Biochemist: The target is a prolyl aminopeptidase, with this sequence: MRELYPPIEPYNQGMLQVSNLHRISYEESGNPEGKPIVVLHGGPGGGSQPFYRQYFNPNQWRIVVFDQRGSGKSTPHAELQENTTWDLVSDIEKLRLHLGIEQWVVFGGSWGSCKTPT

The starting binder is a nanobody, with this sequence: EVQLVESGGGLVQPGRSLTLSCAASGFTVSDYIMGWYRQAPGKQRELVAAIRGGSTWYADSVKGRFTISRDNAKNSIYLQMNSLRPEDTALYYCAKIGFDPDPDGLLVLRVYWGQGTQVTVSS

Structure prediction before any mutation:
């Protein structure tokens, strides 16, 4: 297994209203002109972790990480209403369009490959 | 070659109904997530309805008014739009929402859509 890339800080952060009830927290790291990738955190509740930014070469990738509904910095916290697999697809699409991304790699969770670009 | 051809748009009065149709070729609609996006003037394109297998999803703004359906024999999807409002005025796109491996085995989300069909809701 390749070691993680060095720690980096996001160059952009924000909140996106994805329904009447839910707002998701997102961040962008790495290269704003790089190949876009969205990272889906595993496990409910805890949200994304800084090490998700470290799986990918920051010179090559535009790394988008967000807290799925009901987790992390997303509001409301621990909310289960409107929190289905379809709502996740909708949120990924809303975030993609919000960030002006035409297509992107989806990594992690039930959607992603376990392969890490090296 | 993936092709998506939308039809059924038009000018209608508020409160009326329309049915949009989408004929697909180059792939089998039952194998993919299919959906309808719309783009109102000056706004971002948004997903309003989606279908996969027997499961459907709707954006909050259209729940209870819009119904997506699929006809596998005709390789087509439809959007029944009831109780139309001026806010529904938009260019409507039929879409294939695909998750395909790239050469490195990573899944790439790519949306294919057609040229769209205009819906105008005005008194």
């Amino acid at each position: 297994m390749r070691e993680l890339y060095p720690p980096i800080e996001p160059y952009n952060q924000g909140m996106l209203q994805v329904s009447n009830l839910h707002r998701i927290s997102y961040e962008e790291s790495g290269n704003p002109e790089g190949k876009p990738i969205v990272v889906l955190h595993g496990g409910p509740g805890g949200g994304s972790q800084p090490f998700y930014r470290q799986y990918f070469n920051p010179n090559q990738w535009r790394i988008v990480v967000f807290d799925q509904r009901g987790s992390g910095k997303s509001t409301p916290h621990a909310e289960l209403q409107e929190n289905t697999t379809w709502d996740l697809v909708s949120d990924i699409e809303k975030l993609r369009l919000h960030l002006g991304i035409e297509q992107w790699v989806v990594f992690g969770g039930s959607w992603g490959s376990c392969k890490t670009p090296t | 070659e993936v092709q998506l051809v939308e039809s059924g748009g038009g000018l209608v009065q508020p409160g009326r109904s329309l049915t949009l149709s989408c004929a697909a070729s180059g792939f089998t609609v039952s194998d993919y997530i299919m959906g309808w996006y719309r783009q109102a003037p000056g706004k971002q394109r948004e997903l309003v309805a989606a279908i996969r297998g027997g499961s459907t999803w709707y954006a909050d703004s259209v729940k209870g008014r819009f119904t997506i359906s699929r006809d596998n024999a005709k390789n087509s999807i439809y959007l029944q739009m009831n109780s139309l409002r001026p806010e529904d005025t938009a260019l409507y796109y039929c879409a294939k929402i695909g998750f395909d491996p790239d050469p490195d085995g990573l899944l790439v989300l790519r949306v294919y859509w057609g040229q769209g069909t205009q819906v105008t809701v005005s008194s």

Numbering runs sequentially along each chain, without an antibody scheme. How does the nanobody sit?

Structural biologist: Every structure and binding outcome here is computed, not measured. The nanobody's CDR3 runs along a target strand, with backbone hydrogen bonds from binder L107 to target V106 and from binder L109 to target W104. Binder D102 forms a salt bridge with target K35. On the target's helical surface, W86 is surrounded by binder I33 from CDR1 and A50, R52, S55 and W57 from CDR2. Framework Y37 hydrogen-bonds to target E93 and rests against target L97.

Biochemist: The first round makes the binder replacements W57Y/V108T/V111T. What happens?

Structural biologist: Predicted affinity is about the same, so the starting design remains the incumbent, the best so far. In CDR2, Y57 keeps tryptophan's packing against target W86 and S90 and adds a hydrogen bond to S90. In CDR3, T108 touches target W104 as well as Q103, and T111 hydrogen-bonds to target E93 and R96, which valine only grazes. Binder L47 also gains contact with target S90, and binder D104 a salt bridge with target K35. These additions bring no clear net benefit.

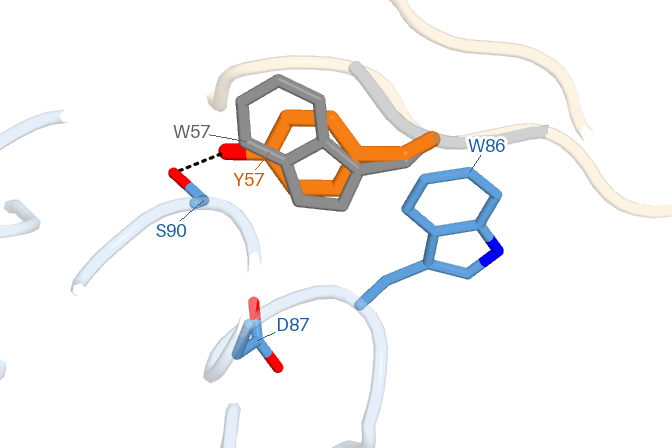
W57Y, with the old side chain in gray, the new one in orange, and target W86, D87 and S90 in blue. Each close-up shows one of several predicted models, with close polar atoms joined by dashes; the description keeps to bonds found in a majority of the models.

Biochemist: What about L106T/L107M/R110Y, all in CDR3?

Structural biologist: The modelled interaction gets far weaker. In the incumbent, L106 lies against target V105, L107 pairs with the target strand, and R110 hydrogen-bonds to target Q103. The variant cannot be placed reliably, so its contacts are unknown and no single replacement can be blamed.

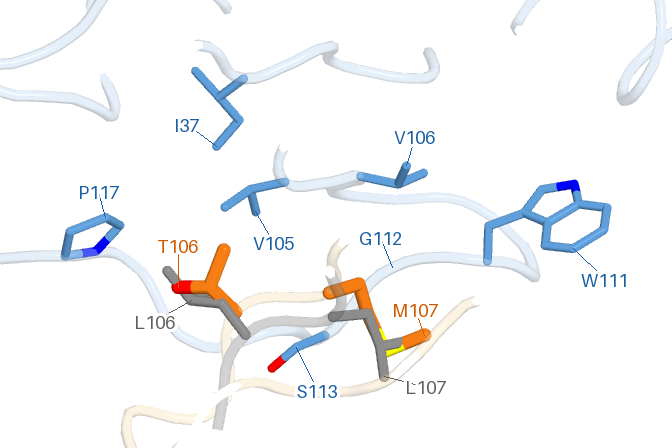
L107M and L106T laid onto the earlier design's pose, near target V105, V106 and W111.

Biochemist: And G105N alone?

Structural biologist: It underperforms badly in silico. This CDR3 glycine has no steady target contact, yet asparagine leaves the binding pose uncertain. Contacts don't explain that. Glycine allows tight turns and takes little room, so the loop may depend on either property.

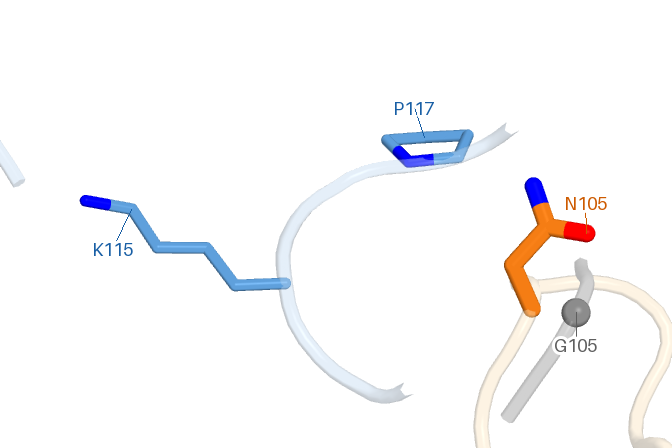
G105N, shown with target K115 and P117.

Biochemist: How does P101L fare in the same loop?

Structural biologist: Predicted affinity is higher, and this becomes the incumbent. Neither proline nor leucine touches the target consistently, and binder R110 even loses its hydrogen bond to target Q103. The benefit may be indirect, with the loop settling more easily once proline's ring no longer restricts its backbone.

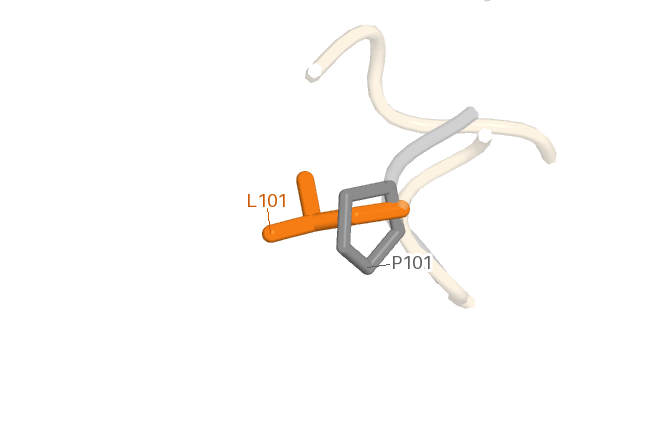
P101L, with no target residue close enough to draw.

Biochemist: With L101 carried forward, what does W57Y/V108T/L109Q do?

Structural biologist: It underperforms the incumbent in silico and is dropped. Y57 trades tryptophan's hydrogen bond to target D87, present in this incumbent, for one to S90. T108 stays against target Q103. Q109 keeps leucine's backbone pairing and packing with target W104 and adds hydrogen bonds to target E93 and W104. Polar groups must shed water to form such bonds, which may cost more than it returns in this combination.

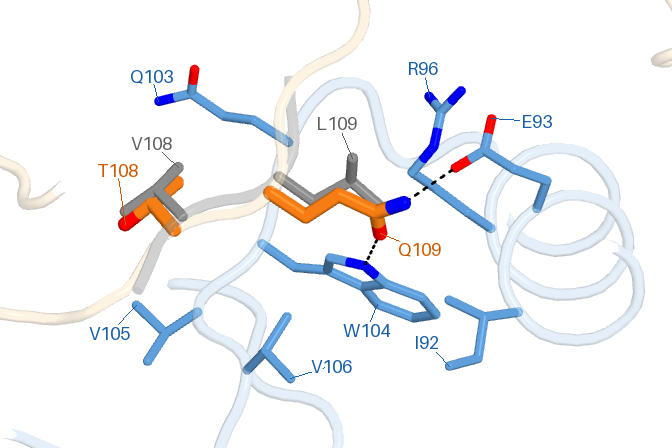
L109Q and V108T beside target E93, R96, Q103 and W104.

Biochemist: What comes of L107G/R110K/V111Y?

Structural biologist: Predicted affinity is far lower, with no dependable pose. The incumbent's L107 pairs with target V106, while R110 and V111 lean on target Q103 and R96, respectively. Glycine might loosen the paired strand, or tyrosine might crowd the helix, but their effects can't be separated.

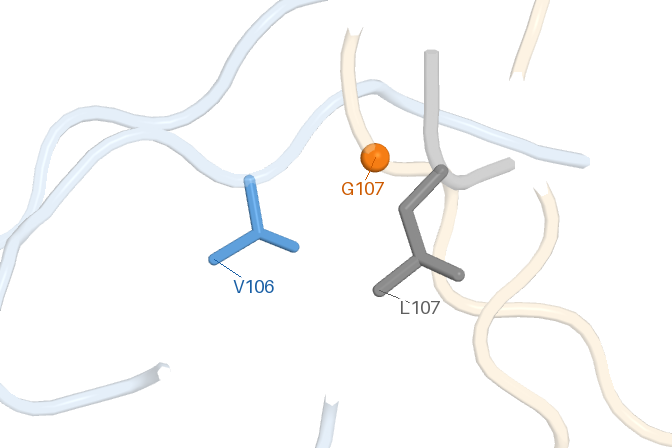
L107G next to target V106.

Biochemist: And I33Y/D102E/R110Y?

Structural biologist: The modelled interaction weakens sharply, and the new contacts can't be assigned. The replacements affect I33 against target W86, the D102 salt bridge to target K35, and R110 against target Q103. Glutamate keeps the charge but lengthens the reach, and the tyrosines bring rigid rings. Any of these could disturb the fit.

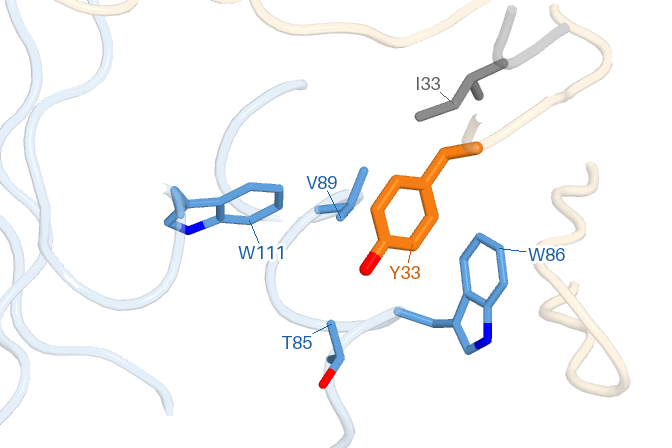
I33Y among target T85, W86, V89 and W111.

Biochemist: How about I51L/D102N/L106I?

Structural biologist: That underperforms by a wide margin in silico, leaving no trustworthy placement. In the incumbent, I51 in CDR2 only brushes target W86, while L106 rests on target W61 and V105. Asparagine removes the charge that pairs with target K35, a plausible cause, although altered branching at the other two positions could matter too.

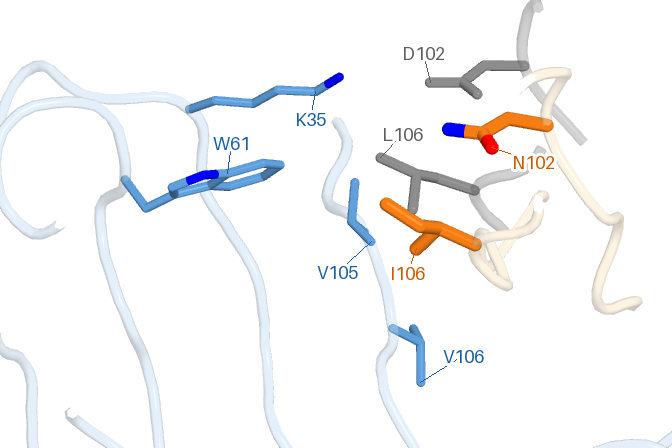
L106I and D102N with target K35, W61, V105 and V106.

Biochemist: What does the round with S55D/W57Y/V108T show?

Structural biologist: Much lower predicted affinity, and an unresolved pose. W57Y and V108T have appeared together without that collapse, so suspicion falls on S55D, though it isn't tested alone. The small CDR2 serine hydrogen-bonds to target W86, and aspartate would bring a negative charge near target D87.

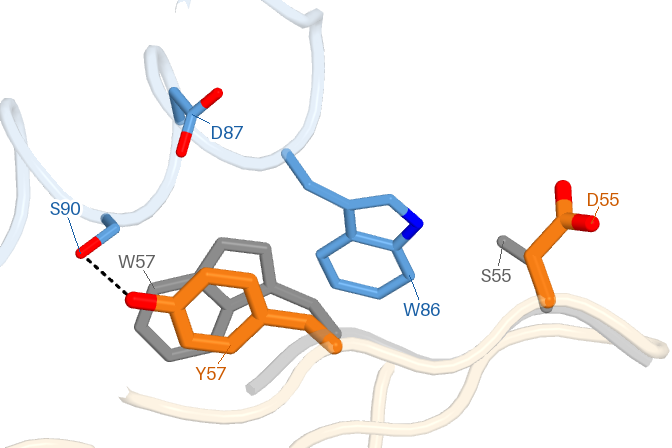
W57Y and S55D near target W86, D87 and S90.

Biochemist: What about V108T/L109Q/V111T?

Structural biologist: This outperforms the incumbent in silico, and all three replacements carry forward. T108 keeps valine's contact with target Q103. Q109 retains its pairing with target W104 and adds hydrogen bonds to target E93, R96 and W104. T111 hydrogen-bonds to that same E93 and R96, where valine simply rests against R96. Binder R110 also gains a salt bridge with target E102. Q109 and T111 may suit this charged patch together, but the earlier combinations also contain W57Y, so the comparison isn't clean.

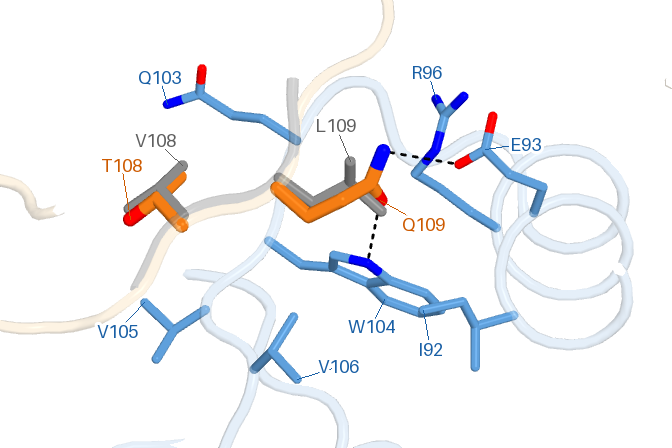
L109Q and V108T, with target E93, R96, Q103 and W104 nearby.

Biochemist: What does G105N do on this background?

Structural biologist: The modelled interaction again gets far weaker. Glycine just grazes target S113, asparagine makes no steady contact, and binder Q109 loses its hydrogen bond to target R96. The same result on two backgrounds supports the inference that the loop's shape relies on glycine here.

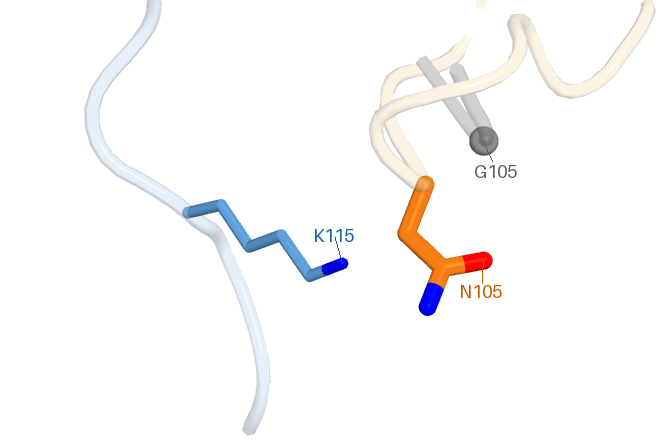
G105N, shown with target K115.

Biochemist: And Q109V alone?

Structural biologist: Predicted affinity is lower, so glutamine stays. Valine preserves the backbone bond to target W104 but loses the other hydrogen bonds and the packing against W104, touching target V106 and W111 instead. Binder L106 gains contact with target W61. Valine may be too short to fill the space that glutamine or leucine occupies.

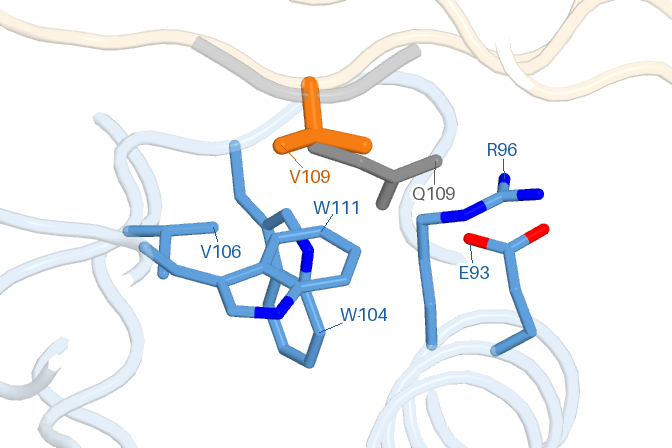
Q109V among target E93, R96, W104, V106 and W111.

Biochemist: How does W57Y/G98A/Q109L compare?

Structural biologist: The modelled interaction gets stronger, making this the incumbent. Y57 again swaps a hydrogen bond to target D87 for one to S90. A98 in CDR3, like the glycine before it, has no steady target contact. The restored L109 gives up glutamine's side-chain hydrogen bonds but nestles against target I92 and W104, with backbone pairing intact. Binder L106 gains contact with target W61, while binder L107 loses contact with target W111. Hydrophobic filling may serve well at 109 while T111 handles the charged patch, or alanine may steady the loop. No replacement earns the credit alone.

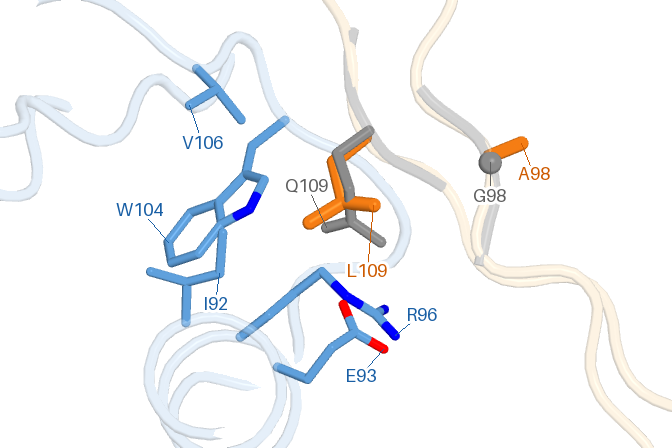
Q109L and G98A with target I92, E93, R96, W104 and V106.

Biochemist: What does L107M do by itself?

Structural biologist: Predicted affinity is essentially unchanged, so leucine stays. Methionine keeps the backbone bond to target V106, reaches target G112 and S113, and adds a backbone hydrogen bond with S113. Binder I33 and R52 also pick up target W111. The shared backbone pairing may matter more than these extras. This also makes L107M a less likely cause of the loss with L106T/L107M/R110Y, although the background differs.

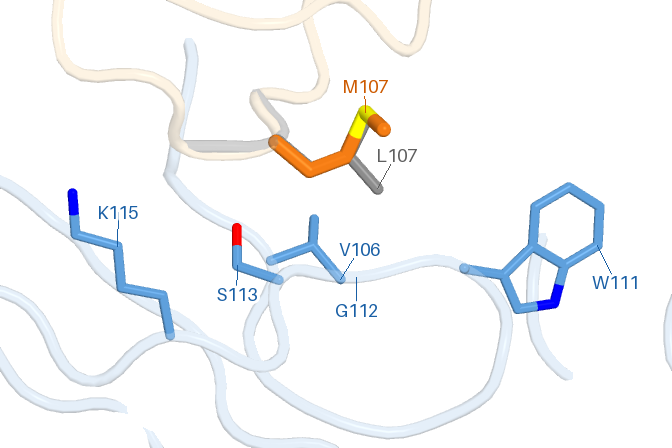
L107M beside target V106, W111, G112 and S113.

Biochemist: And L106R?

Structural biologist: It roughly ties in silico, and the incumbent stands. Arginine lies against target W61 and V105 as leucine does, presumably using its hydrocarbon stem, but brings a positive charge near target K35. Binder F99 shifts from target W111 to I92, and binder T108 from target Q103 to V105. Preserved packing may explain the tolerance.

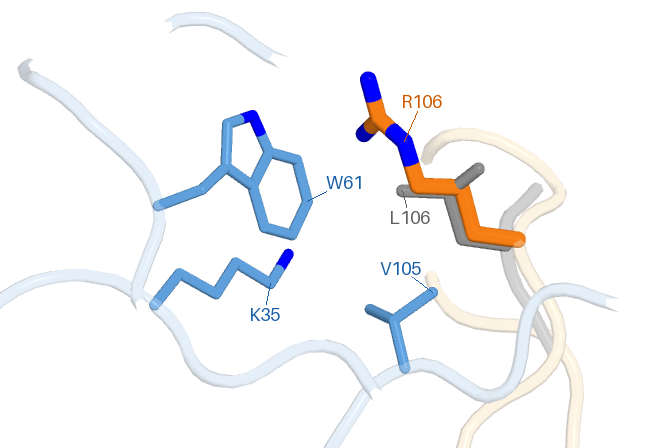
L106R with target K35, W61 and V105.

Biochemist: What happens with Y57R/L107V/T111L?

Structural biologist: Predicted affinity drops steeply, and no reliable pose emerges. Arginine removes the aromatic ring against target W86, valine shortens the side chain at the pairing with target V106, and leucine lacks threonine's hydroxyl for target E93 and R96. Any of them could contribute.

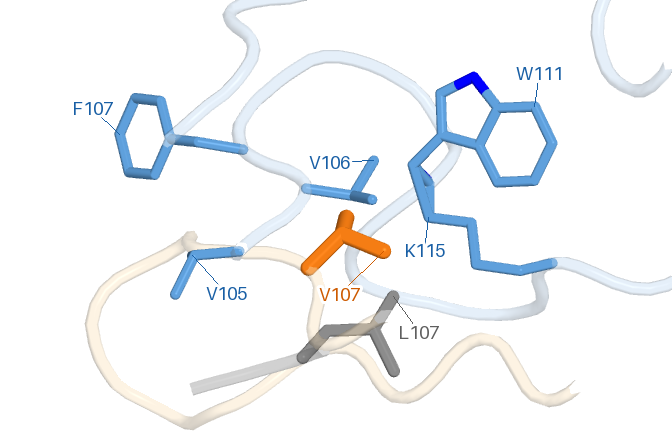
L107V laid onto the earlier design's pose, near target V105, V106, F107 and W111.

Biochemist: Which design is best overall?

Structural biologist: The one carrying W57Y/G98A/P101L/V108T/V111T. It far outperforms the start in silico, and its interface is predicted with confidence. Its sequence is: EVQLVESGGGLVQPGRSLTLSCAASGFTVSDYIMGWYRQAPGKQRELVAAIRGGSTYYADSVKGRFTISRDNAKNSIYLQMNSLRPEDTALYYCAKIAFDLDPDGLLTLRTYWGQGTQVTVSS

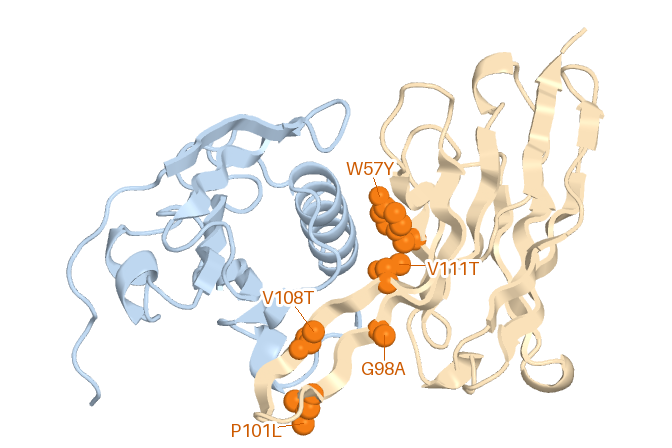
The whole final complex, with the target in pale blue, the binder in pale orange, and side chains that differ from the start as orange spheres.

Biochemist: So what does this target want from a binder?

Structural biologist: The predictions favor a CDR3 that pairs its backbone with target W104 and V106 through binder 109 and 107. Leucine or methionine serves at 107. Leucine and glutamine each appear in improved designs at 109, whereas valine underperforms glutamine. Binder 106 accepts leucine or arginine against target W61 and V105. Within the loop, the single replacements favor keeping G105 and having leucine rather than proline at 101.

On the helical surface, the favored designs surround target W86 with binder I33, a small neutral S55 and an aromatic residue at 57. The best one meets target E93 with the hydroxyls of binder Y37 and T111, the latter also reaching target R96. It pairs binder D102 with target K35, and binder R110 with target E102.

The predictions argue most clearly against asparagine at binder 105. Aspartate at 55, arginine at 57, glycine at 107, tyrosine at 110, bulky residues at 111 and changes to D102 are also suspect, though they appear only in combinations. Extra contacts alone don't reliably raise predicted affinity, so each replacement needs judging alongside its neighbors.